# Fitting a minibinder to a Rhizophagus ubiquitin-like domain-containing protein

A surface that mixes hydrophobic side chains with charged groups and exposed backbone poses a chemical problem: a binder must cover the nonpolar parts while compensating polar groups for any water it displaces. A site on a ubiquitin-like domain-containing protein from Rhizophagus presented this problem to a 79-residue helical minibinder.

Target sequence: MDDNNITINCLIIPIGKLMNIPCIKVMQSITIGRSRGYSELKTAIQSRLGVPFNQIPLKICIIQVGSTIEREMDMHEDFIDIFDEEPKAEHFHFTVYPK

Starting binder sequence: MTLRLLKQFLQLMVKIVDRNSKKTGKNPKLAKKTKKKMRKAIKKAEKRIAKGENFKNLDKNQKIVEDYVGLFMAFLASQ

Computed backbone of the complex, before any changes:
Amino acid sequence: MDDNNITINCLIIPIGKLMNIPCIKVMQSITIGRSRGYSELKTAIQSRLGVPFNQIPLKICIIQVGSTIEREMDMHEDFIDIFDEEPKAEHFHFTVYPK
Amino acid sequence: MTLRLLKQFLQLMVKIVDRNSKKTGKNPKLAKKTKKKMRKAIKKAEKRIAKGENFKNLDKNQKIVEDYVGLFMAFLASQ
Repeated sequence: MDDNNITINCLIIPIGKLMNIPCIKVMQSITIGRSRGYSELKTAIQSRLGVPFNQIPLKICIIQVGSTIEREMDMHEDFIDIFDEEPKAEHFHFTVYPK
Repeated sequence: MTLRLLKQFLQLMVKIVDRNSKKTGKNPKLAKKTKKKMRKAIKKAEKRIAKGENFKNLDKNQKIVEDYVGLFMAFLASQ
């Protein structure tokens, strides 16, 4: 159901407990339902990181479109709340930190 | 990977290097050198984008990201 999905680019910051993730996992392009949000994104990222990194508590930040300004994603936000238009493939939309 | 994405990646990395350097105060020479390398790469990417090359050399740009992830991890190991 491609028209119900968005594709978002996440940058996984390899600091602290995430320091040893493989370099190829630092960038994650995730296709996910447009009405989903924080909980589903966190689960998808944890799945992409895999064992043993999938139990590390995460903080997800939203990147302001086309910039480097970040804000923490609220656990109640969904992608409809965040994106005024379809996210552009040439931008990062989220950064992910160990909590 | 497009040049715009590569540019934004490098810009984010510069911010994170700067933030960690200020927090720890350790190895400020390496932090400055690391940011300088990243800033030079940002300027290169900007020039290529201005020439309309955003969608050129996608595989090479991906390799550049991997190289700069390595540089970033080496910096963090010095903290």

All structures and binding outcomes here were computed, and none came from an experiment.

In the starting model, the binder's first helix lay against target Leu11, Ile13 and Phe92 and made polar contacts with nearby backbone and with target Glu70 and Glu90. Its third helix covered a largely nonpolar patch that included target Pro14, Cys23 and Val26. Each step tested a substitution in the current lead, the best design up to that point.

## Step 1. p.Met73Phe

The substitution p.Met73Phe was flagged as making little difference to predicted affinity. On the binder's third helix, Met73 had rested against target Pro14 and Cys23. Phenylalanine kept Pro14 but exchanged Cys23 for target Met19, apparently an even trade of nonpolar contacts. The starting design remained the current lead.

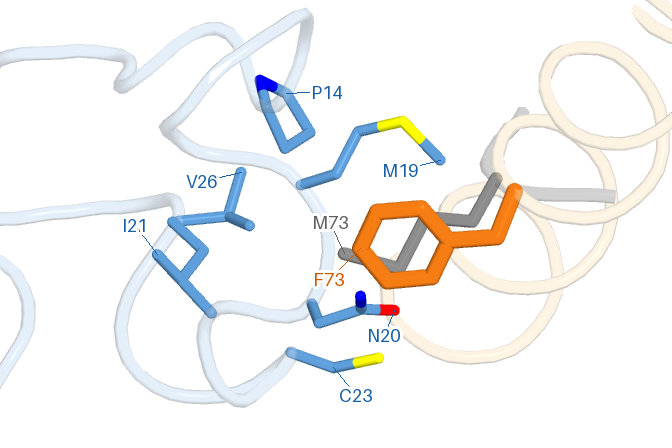
The site of p.Met73Phe, with the old side chain in gray, the new one in orange, and target residues, including Pro14, Met19 and Cys23, in blue. Here and below, any dashes link polar atoms that lie close in one sampled model; the text goes by what most predictions agree on, which may be fewer bonds.

## Step 2. p.Arg39Lys

Predicted binding after p.Arg39Lys was about the same. Neither side chain at this second-helix position made a lasting contact with the target, and the positive charge was preserved. The substitution was not kept.

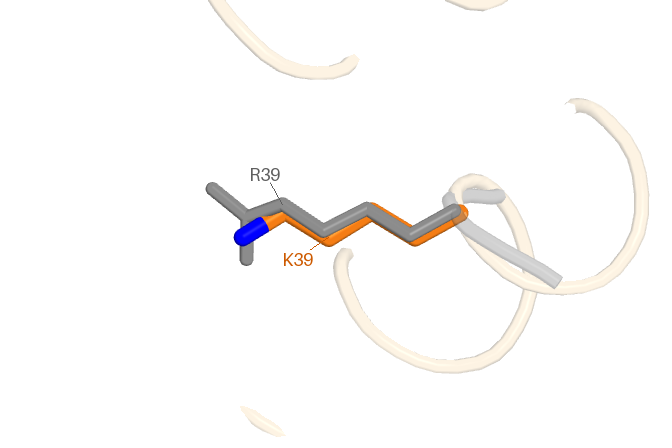
The site of p.Arg39Lys, with no target residue near enough to be drawn.

## Step 3. p.Lys15Pro

Modeling suggested that, upon p.Lys15Pro, the binder roughly retained its affinity. Lys15, on its first helix, had hydrogen-bonded to the backbone of target Thr68, whereas proline found no stable partner. Binder Arg19 also lost its polar contacts, while binder Leu12 reached target Ile63. Since proline also tends to distort helices, this tolerance was not readily explained. Lysine stayed.

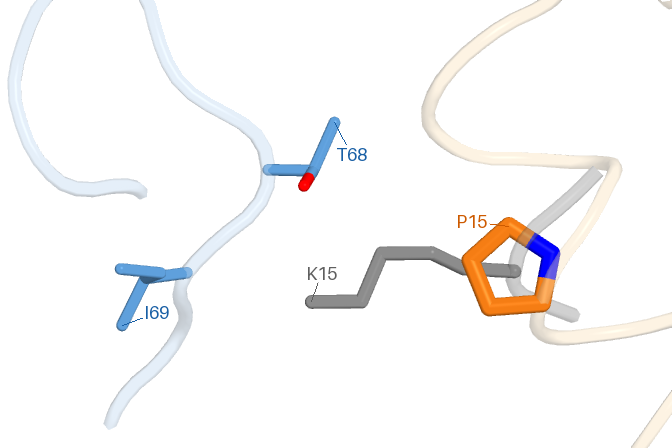
The site of p.Lys15Pro beside target Thr68 and Ile69.

## Step 4. p.Gln8Leu

The predicted effect of p.Gln8Leu was to weaken binding greatly. From the binder's first helix, Gln8 had hydrogen-bonded to the backbone of target Ser67 and Phe92 and leaned against Phe92. Leucine instead touched target Gly66 and His91. Binder Phe9 gained contact with target Phe92, and binder Arg4 stopped packing against target Glu90.

A hydrocarbon side chain cannot form hydrogen bonds, so leucine probably left those backbone groups covered but unsatisfied. The substitution was rejected.

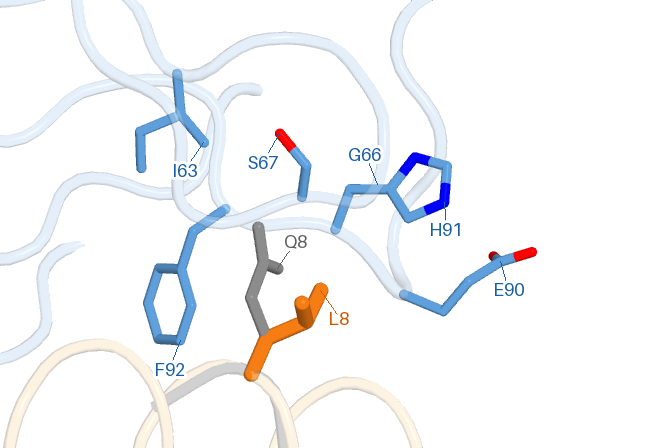
The site of p.Gln8Leu among target Gly66, Ser67, His91 and Phe92.

## Step 5. p.Lys15Leu

The substitution p.Lys15Leu left predicted binding essentially unchanged. Nonpolar contact with target Thr68 replaced the hydrogen bond to its backbone, and binder Leu12 lost touch with target Phe92. As with proline, the result suggested that this particular hydrogen bond contributed little. The current lead stood.

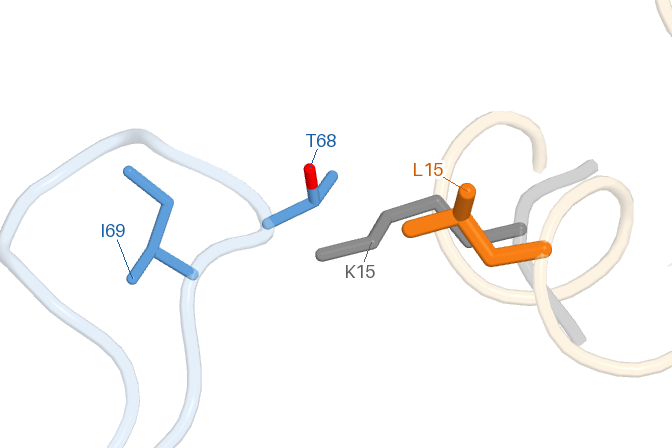
The site of p.Lys15Leu beside target Thr68 and Ile69.

## Step 6. p.Phe55Glu

As a result of p.Phe55Glu, predicted affinity was neither appreciably gained nor lost. Phe55, in a binder loop, had only grazed target Glu90, and glutamate made no persistent contact. Binder Leu12 again parted from target Phe92. The position seemed too peripheral for the added charge to matter, and phenylalanine was retained.

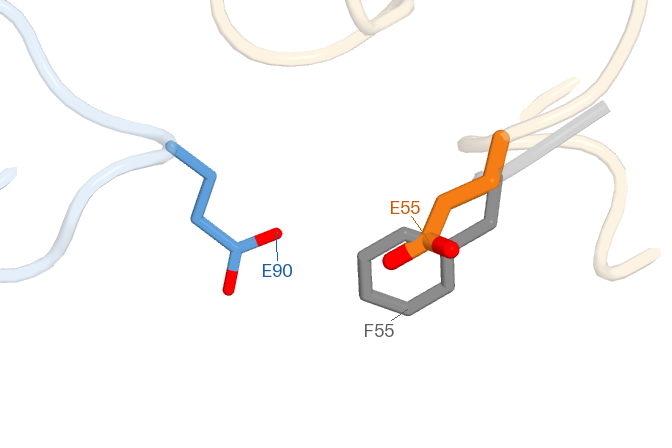
The site of p.Phe55Glu near target Glu90.

## Step 7. p.Ala77Trp

The prediction flagged p.Ala77Trp as roughly neutral for affinity. Ala77, near the end of the binder's third helix, had scarcely reached target Met19, whereas the large indole ring settled against it. Extra contact at the edge of the interface apparently added little, and tryptophan was not adopted.

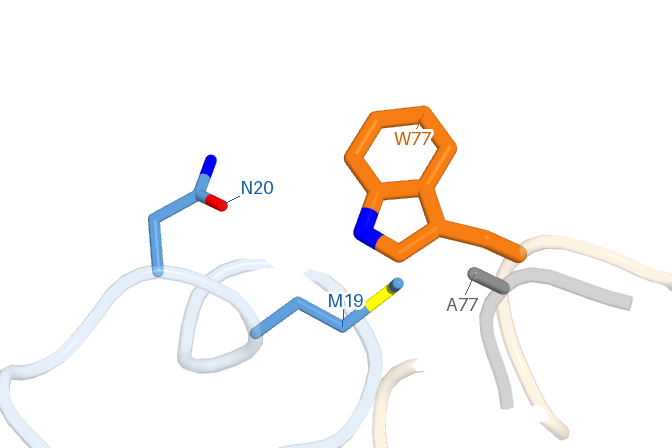
The site of p.Ala77Trp beside target Met19 and Asn20.

## Step 8. p.Leu5Arg

Binding after p.Leu5Arg was predicted to be much the same. Leu5, on the binder's first helix, had lain against target Glu90, His91 and Phe92. Arginine kept these partners, reached target Asn9 and hydrogen-bonded to the backbone of target Ala89, while its own backbone bonded to that of Glu90.

Elsewhere, binder Thr2 replaced Arg4 in packing against target Glu90, binder Leu12 left target Phe92, and binder Arg19 lost its bond to target Tyr97. Gains and losses may have canceled, and leucine stayed.

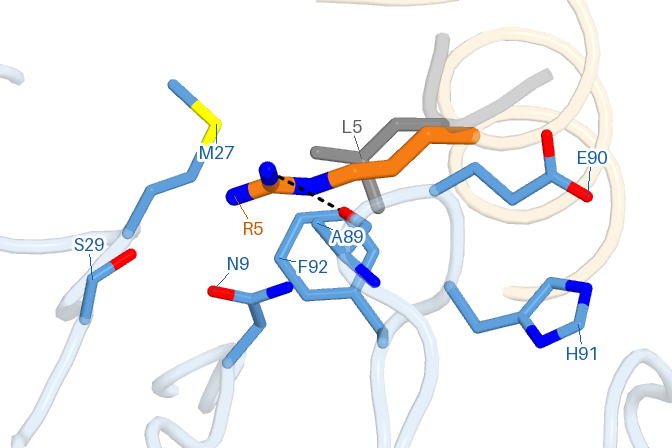
The site of p.Leu5Arg among target Asn9, Ala89, Glu90, His91 and Phe92.

## Step 9. p.Val69Trp

Modeling suggested that the binder kept about the same affinity upon p.Val69Trp. On its third helix, tryptophan preserved valine's contacts with target Cys23 and Val26 and added Pro14. Binder Phe9 and Met73 reached target Met27 and Met19, respectively, while binder Leu12 lost target Phe92. The patch seemed to accommodate bulk without rewarding it, and the current lead was unchanged.

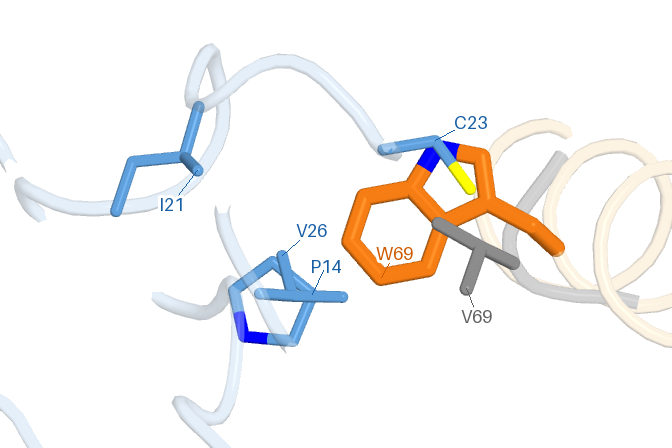
The site of p.Val69Trp beside target Pro14, Ile21, Cys23 and Val26.

## Step 10. p.Arg19Tyr

What p.Arg19Tyr did to predicted binding was weaken it sharply. Arg19, on the binder's first helix, had formed a salt bridge with target Glu70 and a hydrogen bond with target Tyr97. Tyrosine held no steady contact, and binder Leu12 lost target Phe92. The missing polar contacts offered one explanation, but this step alone could not separate removing arginine from introducing an aromatic ring. The substitution was rejected.

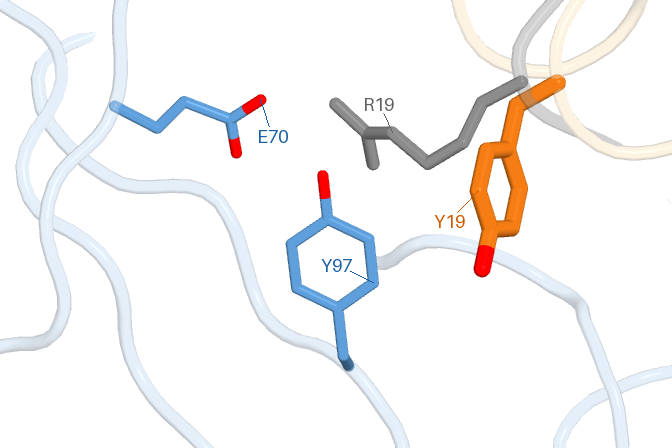
The site of p.Arg19Tyr near target Glu70 and Tyr97.

## Step 11. p.Arg19Glu

The substitution p.Arg19Glu left modeled binding about where it had been. Glutamate likewise gave up the contacts with target Glu70 and Tyr97, and binder Leu12 again lost target Phe92. However, binder Ile16 now touched target Tyr97, and binder Glu66 touched target Cys23. Because even charge reversal was tolerated, the lost salt bridge alone was unlikely to explain the tyrosine result. Arginine stayed.

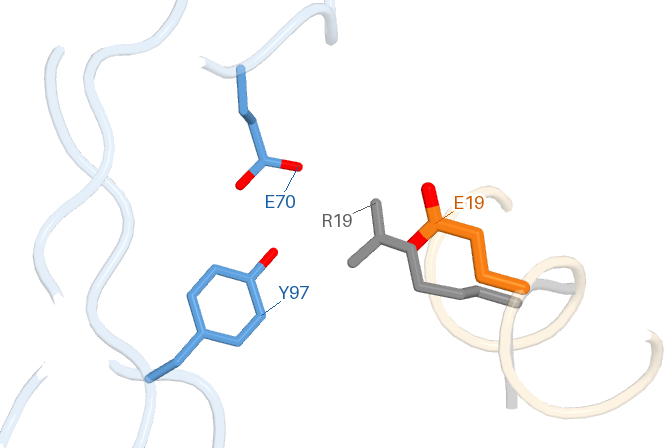
The site of p.Arg19Glu near target Glu70 and Tyr97.

## Step 12. p.Phe9Leu

As a result of p.Phe9Leu, the binder gained predicted affinity. On its first helix, Phe9 had contacted only target Leu11, whereas leucine nestled among target Leu11, Met27 and Phe92. Packing also spread elsewhere: binder Leu12 met target Ile63, binder Met73 met target Val26, and binder Leu76 met target Pro14.

Replacing a rigid ring with a smaller, branched side chain plausibly let both contacting helices seat more closely. This variant became the current lead.

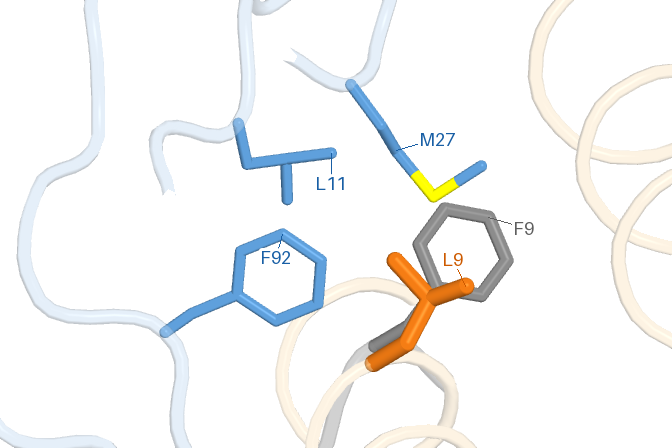
The site of p.Phe9Leu among target Leu11, Met27 and Phe92.

## Step 13. p.Gln8His

The substitution p.Gln8His was flagged as a gain in predicted affinity. In the current lead, Gln8 had hydrogen-bonded to the backbone of target Ser67 and Phe92 while resting against target His91 and Phe92. Histidine preserved all of this and added contact with target Gly66.

Leucine had also reached Gly66, but had sacrificed the hydrogen bonds. The imidazole ring probably suited the site because it combined a flat packing surface with polar nitrogens. The variant carrying Leu9 and His8 became the current lead.

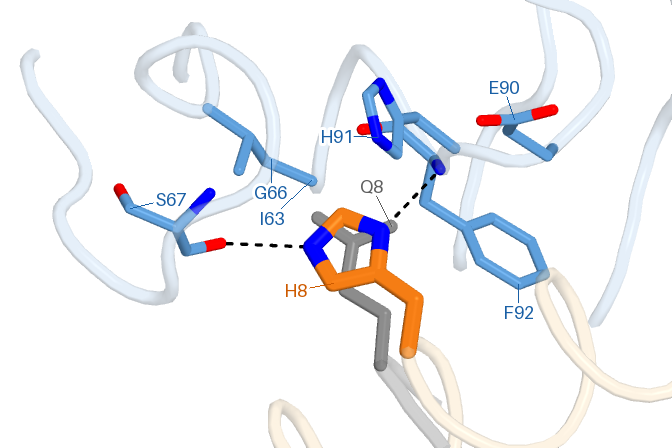
The site of p.Gln8His among target Gly66, Ser67, His91 and Phe92.

## Step 14. p.Thr2Ser

Computed binding after p.Thr2Ser was essentially the same. Neither residue, in the binder's N-terminal loop, engaged the target consistently, so removing a methyl group presumably had little to disturb. Threonine was retained.

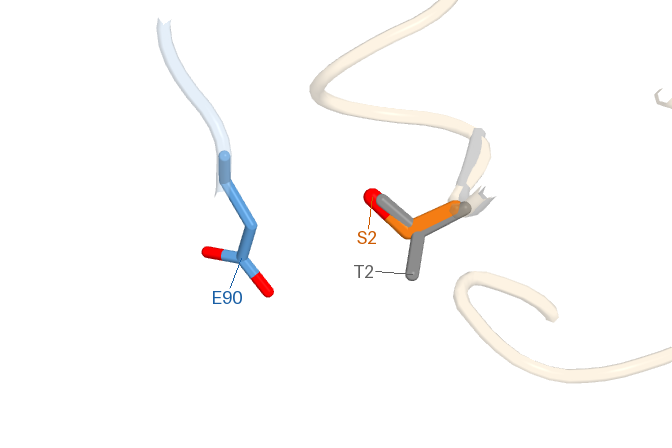
The site of p.Thr2Ser near target Glu90.

## Step 15. p.Leu5Lys

Modeling suggested that affinity held roughly steady upon p.Leu5Lys. Lysine kept leucine's contacts with target Glu90 and Phe92, lost His91, and both touched and hydrogen-bonded to target Asn9. Binder Phe72 also reached target Ile13. As with arginine, the aliphatic stem probably stood in for leucine. The substitution was not carried forward.

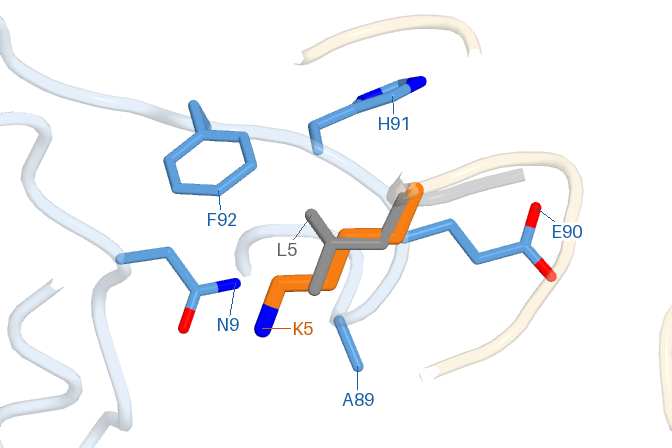
The site of p.Leu5Lys among target Asn9, Glu90, His91 and Phe92.

## Step 16. p.Arg19Ile

The predicted effect of p.Arg19Ile was to leave binding much as it was. Isoleucine lost the bonds to target Glu70 and Tyr97, and no new contacts appeared. This supported the inference that those bonds were dispensable, leaving the tyrosine penalty unexplained by the contacts. The current lead stood.

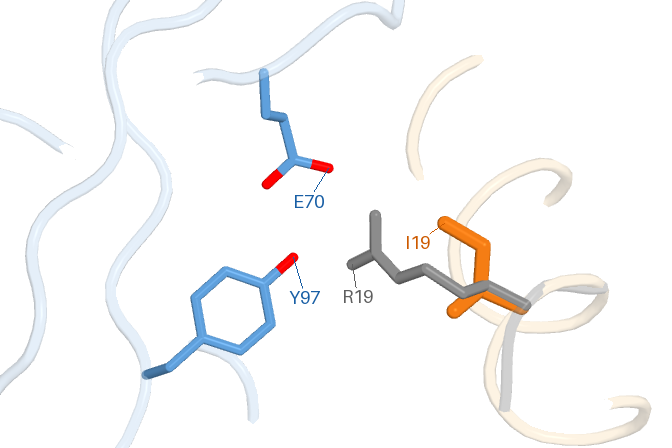
The site of p.Arg19Ile near target Glu70 and Tyr97.

## Step 17. p.Arg4Lys

The substitution p.Arg4Lys left predicted binding nearly unchanged. Early in the binder's first helix, lysine lay against target Glu90 as arginine had, suggesting that either long, cationic side chain served. Arginine was retained.

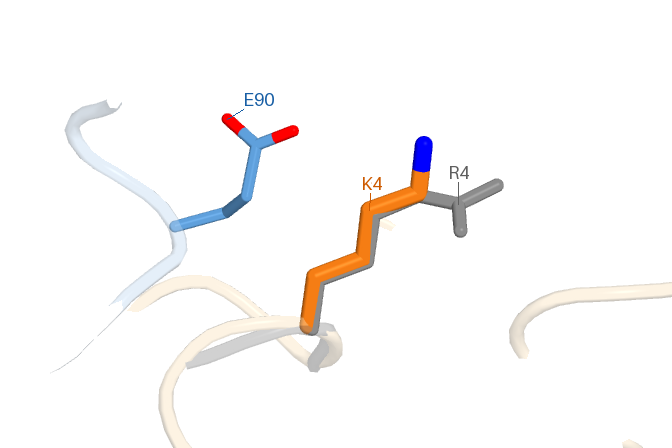
The site of p.Arg4Lys beside target Glu90.

## The final design

The best design combined p.Gln8His + p.Phe9Leu. It was predicted to bind far better than the start, and its interface was modeled with confidence.

Final binder sequence: MTLRLLKHLLQLMVKIVDRNSKKTGKNPKLAKKTKKKMRKAIKKAEKRIAKGENFKNLDKNQKIVEDYVGLFMAFLASQ

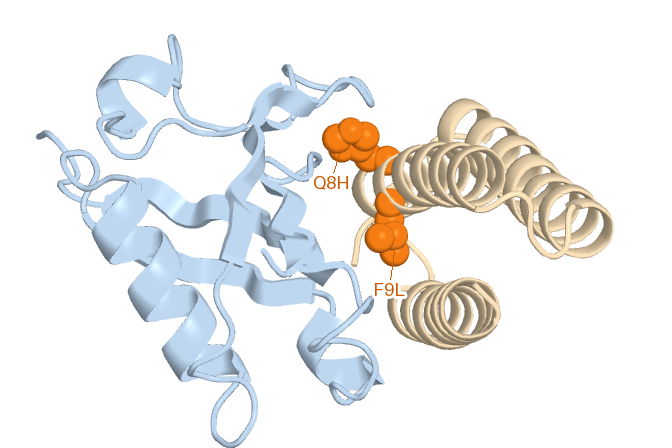
The whole final complex, with the target in pale blue, the binder in pale orange, and the side chains from p.Gln8His + p.Phe9Leu as orange spheres.

## What the predictions favored at this site

The clearest preferences lay on the binder's first helix. Position 8 favored a side chain that could hydrogen-bond to the backbone of target Ser67 and Phe92 while packing nearby, with histidine ahead of glutamine. Position 9 favored leucine over phenylalanine against target Leu11, Met27 and Phe92. Binder Leu12 and Ile16 extended this hydrophobic face, although neither was varied, and position 5 accepted leucine or a long basic residue.

On the binder's third helix, Val65, Val69, Phe72, Met73 and Leu76 supplied nonpolar cover for the patch around target Pro14, Cys23, Val26 and Met27. Aromatic replacements at binder positions 69, 73 and 77 brought no predicted benefit, and the polar contacts of positions 15 and 19 appeared optional.

The predictions argued against tyrosine at binder position 19 and against trading the hydrogen bonds of position 8 for a purely hydrophobic side chain. They favored a well-fitted aliphatic residue on the target's hydrophobic surface, next to a polar ring that satisfied its exposed backbone.